The target was a DUF4468 domain-containing protein from Weeksellaceae. Its binding site spread across a set of strands bearing charged and aromatic side chains, and took in part of a helix and a tyrosine-rich loop.

Target sequence: MKKIVFFFVLVTFSVMTSFAQKNDKVKSEEIKTIKANFTRINSIKNWTKIKEVETDDSADGGYINYYYNNDKLEKIVVRKFGESGQYLAEYYLLNNKLSFVFEKNLKYNVPYYLKEFNYDDSEIIEDRYYYSNNKLINYKSNQDDGAPFSDIFIKSEEKRVLKEFNQLLKNSSLDRKTTK

The starting design was a 74-residue minibinder that met this surface mainly through its second and third helices.

Starting sequence: MSSIVSSRRKAIMEAGGGDRSESSVSDKLQALAYVFQEYQDEMTPEERKEFRSVRRELTEAYDEAQLEERMKRI

Predicted starting complex, target first:
Amino acid sequence: MKKIVFFFVLVTFSVMTSFAQKNDKVKSEEIKTIKANFTRINSIKNWTKIKEVETDDSADGGYINYYYNNDKLEKIVVRKFGESGQYLAEYYLLNNKLSFVFEKNLKYNVPYYLKEFNYDDSEIIEDRYYYSNNKLINYKSNQDDGAPFSDIFIKSEEKRVLKEFNQLLKNSSLDRKTTK
Amino acid sequence: MSSIVSSRRKAIMEAGGGDRSESSVSDKLQALAYVFQEYQDEMTPEERKEFRSVRRELTEAYDEAQLEERMKRI
Repeated sequence: MKKIVFFFVLVTFSVMTSFAQKNDKVKSEEIKTIKANFTRINSIKNWTKIKEVETDDSADGGYINYYYNNDKLEKIVVRKFGESGQYLAEYYLLNNKLSFVFEKNLKYNVPYYLKEFNYDDSEIIEDRYYYSNNKLINYKSNQDDGAPFSDIFIKSEEKRVLKEFNQLLKNSSLDRKTTK
Repeated sequence: MSSIVSSRRKAIMEAGGGDRSESSVSDKLQALAYVFQEYQDEMTPEERKEFRSVRRELTEAYDEAQLEERMKRI
């Protein structure tokens, strides 16, 4: 009886360990693909089309740039300027799906119209989001102190970033729908 | 008669001999802020548009100067 129970525990443990190793290998290959795609897109120098949309939802304005290579949307860039900082988001596509997002929040030490303003004293927050098949598979922050991010935070960020990307993507094609 | 803001803008953009390093672009962004602080009450709508255009150009140059380092951190 003990030998049979020990055998089932060993078999069960071995199956779960093998399944976990397979999932780690799949995730590792997905991250490798995402990094290669980031490098590929940043090597493109002769974009066939860049569509710019001005935005007015920040104090000093902003814009959205849609980057096309041979009629394929490869990258979306969002910039916003305020009195107390700047925002940058870069969205990288692979096979028409979200692949990678870089977000930078640059917070000035004080508003730039004040004498104490020092650009080099800005706080810079960088966030990196790695997507595969509409799922956030990795996240990095330059504010990371080594502690794990909570599951609630990760799920909230996954939903937020993907929602924003889908809205940007919808807006990139909005004018094709005006048939009325 | 010539715009003081436009002349200062040109001097800022040419400072550092066209150096696009992170620290050089950062110095240009700081210098641009000083021009704004000094002349903001006198700026025309066209001069304010030019200020925003220069800030955009410098901000994009700053981010481009960081691209190689960002690629290492991906």

All structures and binding effects described here were inferred by computation, not observed in experiments. At each step, a script made mutations in the parent, meaning the best binder so far.

## Step 1: Positions 60 and 74

The first mutations were glutamate 60 to aspartate and isoleucine 74 to tyrosine. Glu60 had hydrogen-bonded to target Tyr63 and leaned on Arg79, while the terminal Ile74 had rested against target Lys35, Phe38 and Phe100.

The variant was about level by the score, so the parent stayed. Asp60 kept the hydrogen bond and formed a salt bridge with target Arg79. Tyr74 exchanged target Lys35 for Arg128 but retained both phenylalanines, which may have been enough.

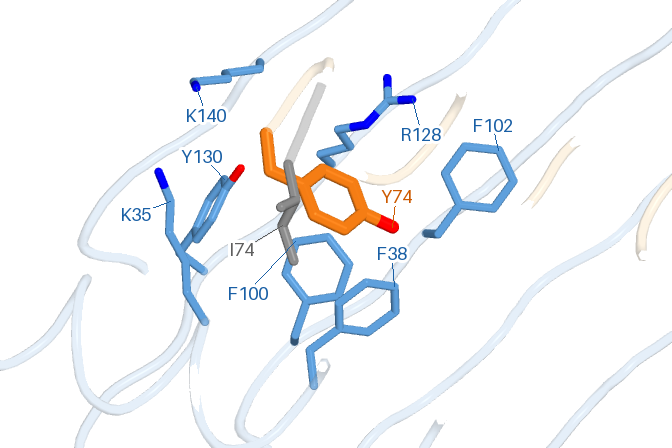
Isoleucine 74 to tyrosine, with the old side chain gray, the new one orange, and target residues including Lys35, Phe38 and Phe100 blue. The close-ups each come from a single predicted structure, whose polar contacts are dashed; the text counts only contacts that most of the models share.

## Step 2: Positions 26, 29 and 73

Next came serine 26 to leucine, leucine 29 to alanine and arginine 73 to tyrosine. The original residues had, respectively, hydrogen-bonded to target Asp120, touched Tyr119 and formed a salt bridge with Glu126.

This combination was expected to reduce affinity greatly. The binder could no longer be placed reliably on the target, leaving no new contacts to interpret.

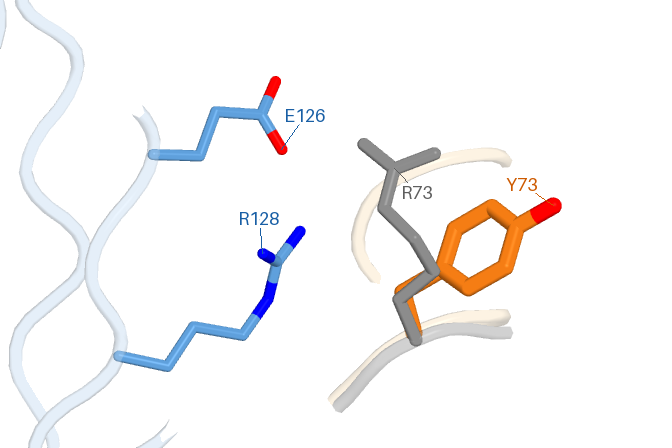
Arginine 73 to tyrosine, with target Glu126 and Arg128.

## Step 3: Positions 26 and 36

Serine 26 to lysine was paired with phenylalanine 36 to tyrosine, both in helix 2. Ser26 had bonded to target Asp120, and Phe36 had lain against target Tyr112 and Tyr113.

Predicted affinity was essentially unchanged, and neither mutation was kept. Lys26 made a salt bridge with target Asp120, and Tyr36 met the same tyrosines, so both apparently filled the old roles.

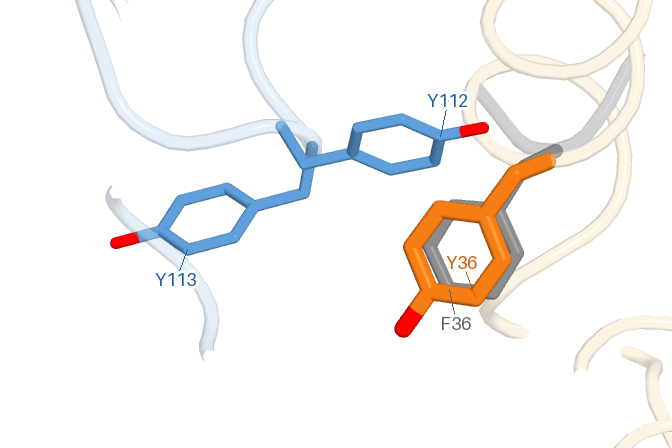
Phenylalanine 36 to tyrosine, beside target Tyr112 and Tyr113.

## Step 4: Positions 37, 70 and 74

This step changed glutamine 37 to valine, arginine 70 to asparagine and isoleucine 74 to alanine. Gln37 had hydrogen-bonded to the target backbone at Tyr112 and Leu114. Arg70 had paired with target Glu90 and lain on Phe102, while Ile74 had covered target Phe38 and Phe100.

By the score, the result was far inferior. Val37 lost the backbone bonds, Asn70 traded the salt bridge for a hydrogen bond to target Arg128, and Ala74 gave up the hydrophobic packing. Any of these losses could have contributed.

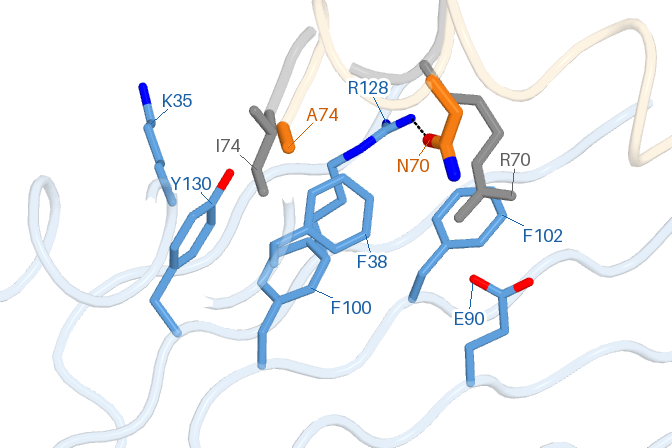
Isoleucine 74 to alanine and arginine 70 to asparagine, with target Phe38, Glu90, Phe100 and Arg128.

## Step 5: Positions 29 and 30

The mutations were leucine 29 to serine and glutamine 30 to serine. Leu29 had touched target Tyr119, and Gln30 had rested on target Phe117 while bonding to the backbone of both residues.

The pair was expected to reduce affinity. Both serines still reached target Tyr119, but Ser30 lost Phe117, suggesting that glutamine's length mattered. New hydrogen bonds elsewhere apparently did not compensate.

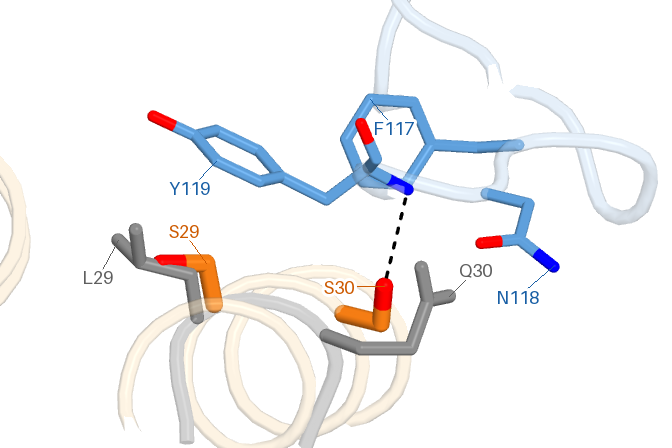
Glutamine 30 to serine and leucine 29 to serine, near target Phe117 and Tyr119.

## Step 6: Positions 33, 45 and 55

Alanine 33 to phenylalanine arrived with proline 45 to alanine and arginine 55 to glutamine. Ala33, in helix 2, had touched only target Phe117. In helix 3, Pro45 had no lasting contact, and Arg55 had paired with target Asp60 and leaned on Phe81.

This design was superior by the score and became the parent, with all three mutations carried forward. Phe33 nestled among target Tyr108, Tyr112, Phe117 and Tyr119. Gln55 hydrogen-bonded to target Asp60, and binder Arg52 gained contacts with target Ala59 and Asp60. Adding a ring to an aromatic cluster was a plausible source of the gain, though it was not tested alone.

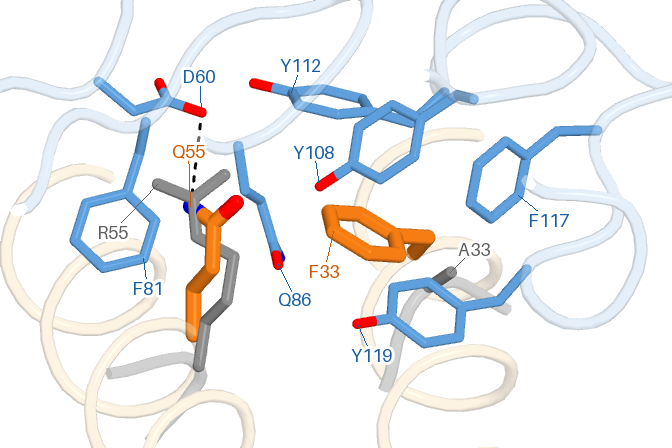
Arginine 55 to glutamine and alanine 33 to phenylalanine, with target Asp60, Phe81, Tyr108, Tyr112, Phe117 and Tyr119.

## Step 7: Positions 29 and 70

Leucine 29 to valine and arginine 70 to histidine followed. Leu29 had contacted target Tyr119, and Arg70 had held its salt bridge to target Glu90.

A large reduction in affinity was expected. Val29 kept its contact, while His70 touched target Phe38 and Phe102 and hydrogen-bonded to Glu90 and Arg128. Histidine is usually uncharged, so the missing salt bridge was a likely cost.

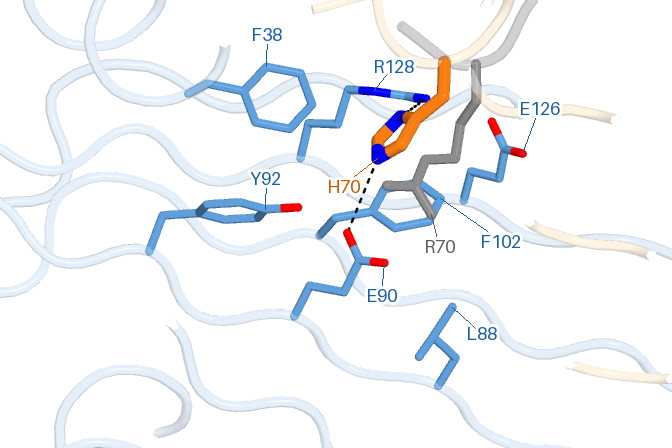
Arginine 70 to histidine, among target Phe38, Glu90, Phe102 and Arg128.

## Step 8: Positions 37 and 60

Here glutamine 37 to methionine joined glutamate 60 to aspartate. Gln37 had bonded to the target loop's backbone, and Glu60 to target Tyr63.

The variant scored as inferior to the parent. Met37 lay against target Tyr113 and Lys115 without the backbone bonds, and Asp60 again paired with target Arg79. Since Asp60 had seemed harmless in step 1, losing the glutamine amide was the likelier cause.

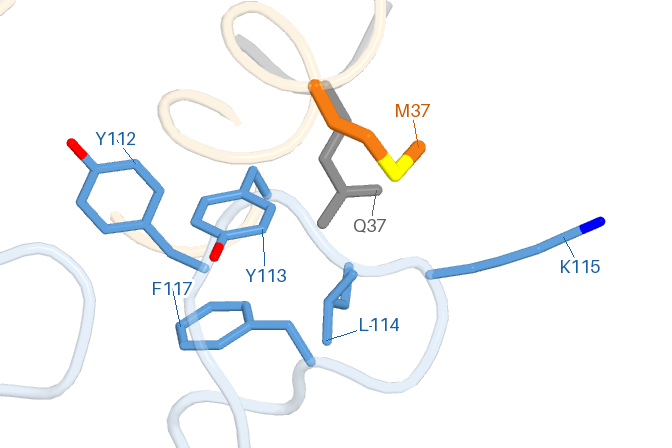
Glutamine 37 to methionine, alongside target Tyr112, Tyr113, Leu114 and Lys115.

## Step 9: Positions 55 and 70

Helix 3 received glutamine 55 to phenylalanine and arginine 70 to phenylalanine. The old side chains had engaged the target's acidic Asp60 and Glu90, respectively.

These mutations were expected to reduce affinity sharply. Phe55 met target Phe81 and Gln86, and Phe70 met target Phe38, Phe100, Phe102 and Arg128. Both acids lost their partners, and the extra packing probably could not make up for that.

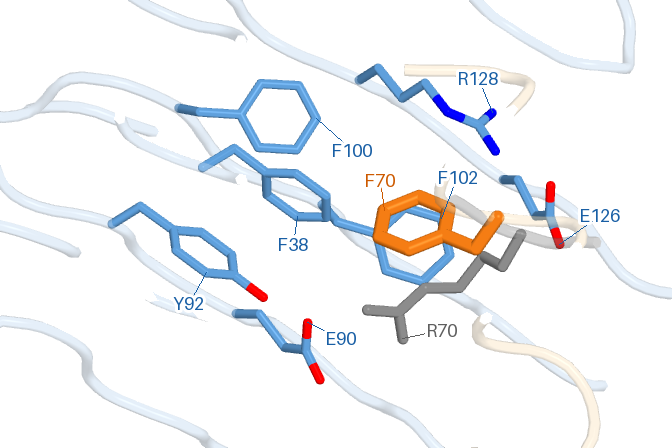
Arginine 70 to phenylalanine, with target Phe38, Glu90, Phe100 and Phe102.

## Step 10: Positions 15, 35 and 52

This step combined alanine 15 to aspartate, valine 35 to isoleucine and arginine 52 to tyrosine. Only Arg52 had consistently reached the target, bonding to its Ala59 backbone and touching Asp60.

The design was inferior by the score. Tyr52 stayed against target Asp60 but lost the backbone bond, a possible explanation. Asp15 and Ile35 made no stable contacts, though indirect effects could not be excluded.

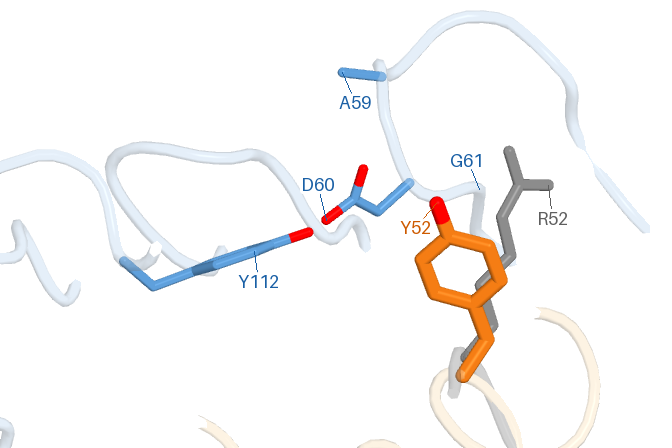
Arginine 52 to tyrosine, near target Ala59 and Asp60.

## Step 11: Positions 29, 33 and 52

The mutations were leucine 29 to isoleucine, phenylalanine 33 to leucine and arginine 52 to lysine. Leu29 and Phe33 had both touched target Tyr119 in the aromatic loop, and Arg52 had bonded to target Ala59.

The score placed this variant far below the parent. Ile29 kept target Tyr119, but Leu33 lost it, and Lys52 lacked the backbone bond. Binder Phe36 and Phe51 also shed loop contacts, suggesting a generally looser fit.

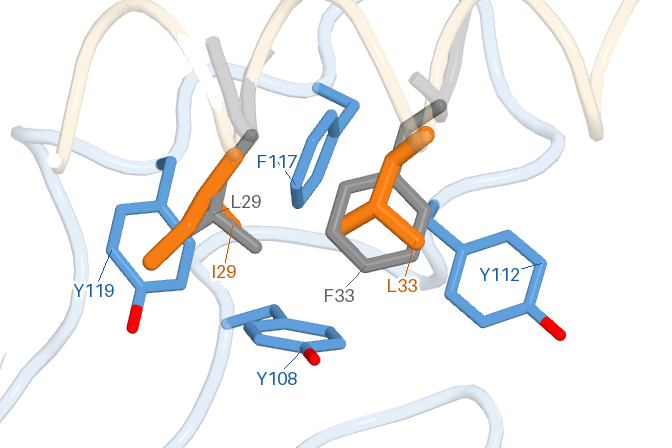
Phenylalanine 33 to leucine and leucine 29 to isoleucine, with target Tyr108, Tyr112, Phe117 and Tyr119.

## Step 12: Positions 36, 40 and 74

Phenylalanine 36 to leucine came with glutamine 40 to tyrosine and isoleucine 74 to methionine. Phe36 had spanned target Tyr112 and Tyr113, Gln40 had grazed the latter, and Ile74 had sat on target Lys35, Phe38 and Phe100.

Affinity was expected to fall. Met74 preserved its packing, but neither Leu36 nor Tyr40 held target Tyr113, pointing tentatively to poorer coverage of the loop.

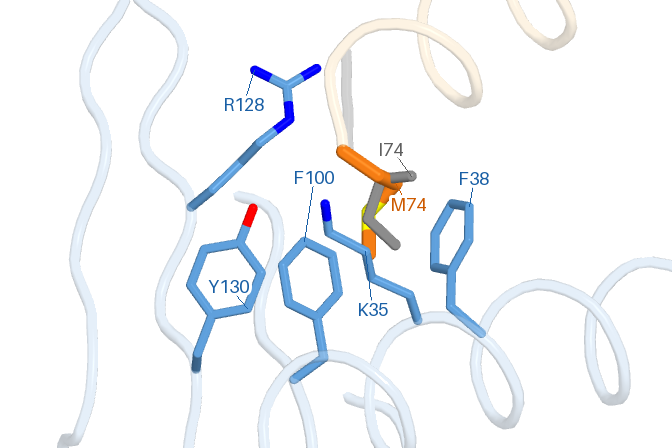
Isoleucine 74 to methionine, beside target Lys35, Phe38 and Phe100.

## Step 13: Positions 33, 34 and 37

Helix 2 took phenylalanine 33 to glutamate, tyrosine 34 to tryptophan and glutamine 37 to leucine. Phe33 had occupied the target's aromatic cluster, Tyr34 had brushed its Phe117, and Gln37 had bonded to its backbone.

The outcome was markedly inferior by the score. Glu33 retained only target Phe117, Trp34 remained peripheral, and Leu37 touched the loop without hydrogen bonds. A charge among aromatic rings and the missing amide were both plausible penalties.

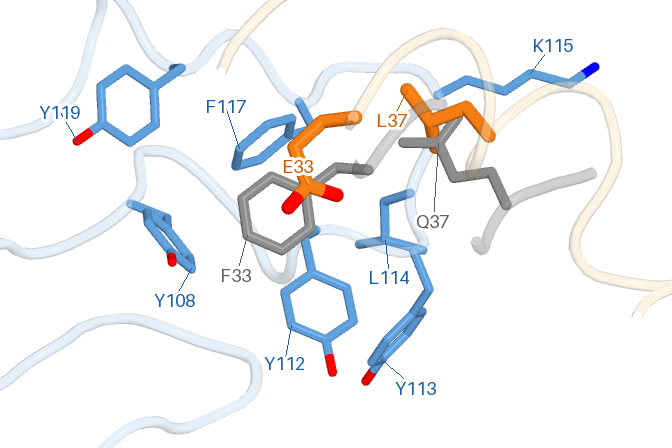
Glutamine 37 to leucine and phenylalanine 33 to glutamate, with target Tyr112, Tyr113, Leu114 and Phe117.

## Step 14: Positions 26, 36 and 73

Next were serine 26 to glycine, phenylalanine 36 to tyrosine and arginine 73 to tyrosine. Their target partners had included Asp120, Tyr112 and Glu126, respectively.

Together they were expected to reduce affinity. Gly26 lost its hydrogen bond, and Tyr73 lost the salt bridge, only skimming target Arg128 and Tyr130. Tyr36 kept its contacts, as in step 3, making the other two mutations likelier causes.

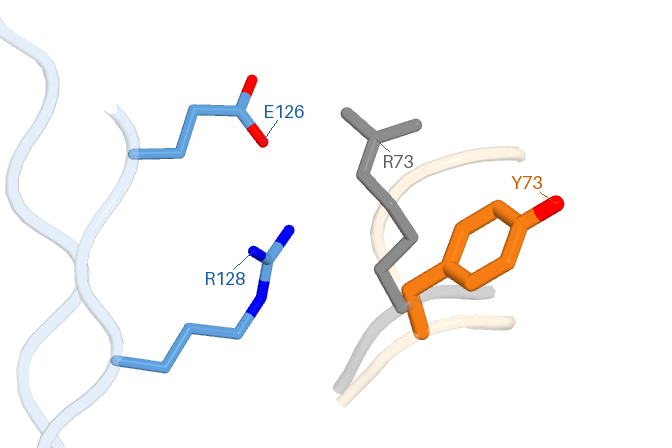
Arginine 73 to tyrosine, shown against target Glu126 and Arg128.

## Step 15: Positions 47 and 67

Glutamate 47 to aspartate and leucine 67 to glutamine altered two helix 3 residues that had no persistent target contact.

The pair was expected to enhance affinity, and this design became the parent. Asp47 still had no regular partner, and Gln67 only brushed target Asn42. The contacts did not explain the gain.

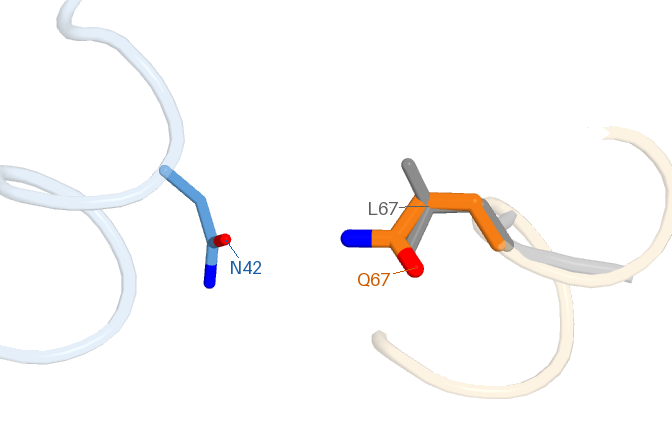
Leucine 67 to glutamine, near target Asn42.

## Step 16: Positions 59, 62 and 70

This step changed threonine 59 to serine, tyrosine 62 to lysine and arginine 70 to valine. Thr59 had contacted target Phe81 and Gln86, Tyr62 had touched target Tyr119, and Arg70 had paired with target Glu90.

Far inferior by the score, the variant was set aside. Ser59 kept only target Phe81, while Lys62 and Val70 disengaged. The binder shifted, and its Asp63 lost salt bridges to target Arg79 and Lys104, suggesting that the replaced residues had helped seat helix 3.

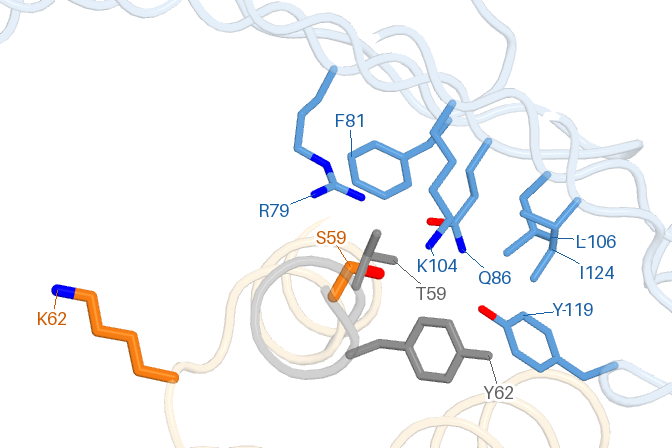
Threonine 59 to serine and tyrosine 62 to lysine, with target Phe81, Gln86 and Tyr119.

## The final design and its lessons

The best design came from step 15 and was far superior to the start by the score. It carried Phe33, Ala45 and Gln55 from step 6, plus Asp47 and Gln67.

Final sequence: MSSIVSSRRKAIMEAGGGDRSESSVSDKLQALFYVFQEYQDEMTAEDRKEFRSVQRELTEAYDEAQQEERMKRI

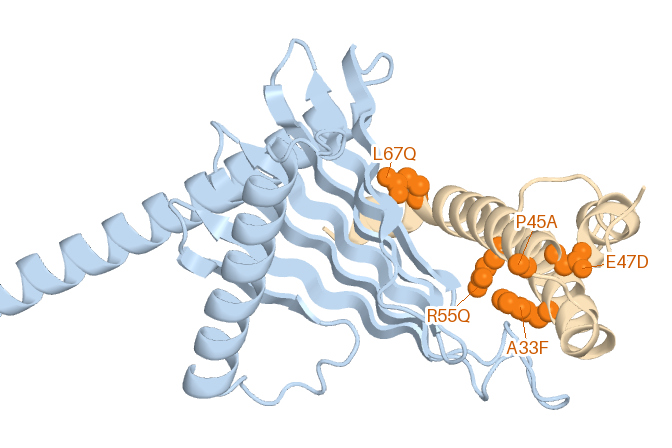
The whole final complex, with the target pale blue, the binder pale orange and side chains that differ from the start as orange spheres.

Because mutations always came in groups, preferences at single positions remained inferences. On binder helix 2, the predictions favored aromatic rings against the target's aromatic loop: phenylalanine at 33 and phenylalanine or tyrosine at 36. They also favored glutamines at 30 and 37, whose amides reached that loop's backbone.

On helix 3, they favored arginine at 70 opposite target Glu90, as every variant that replaced it fared far worse. The best design also kept Arg52 against the target backbone, Asp63 and Arg73 in salt bridges, and a bulky hydrophobic residue at 74. The predictions disfavored variants with leucine or glutamate at 33, a nonpolar side chain at 37, or rings in place of the arginines at 52, 70 and 73.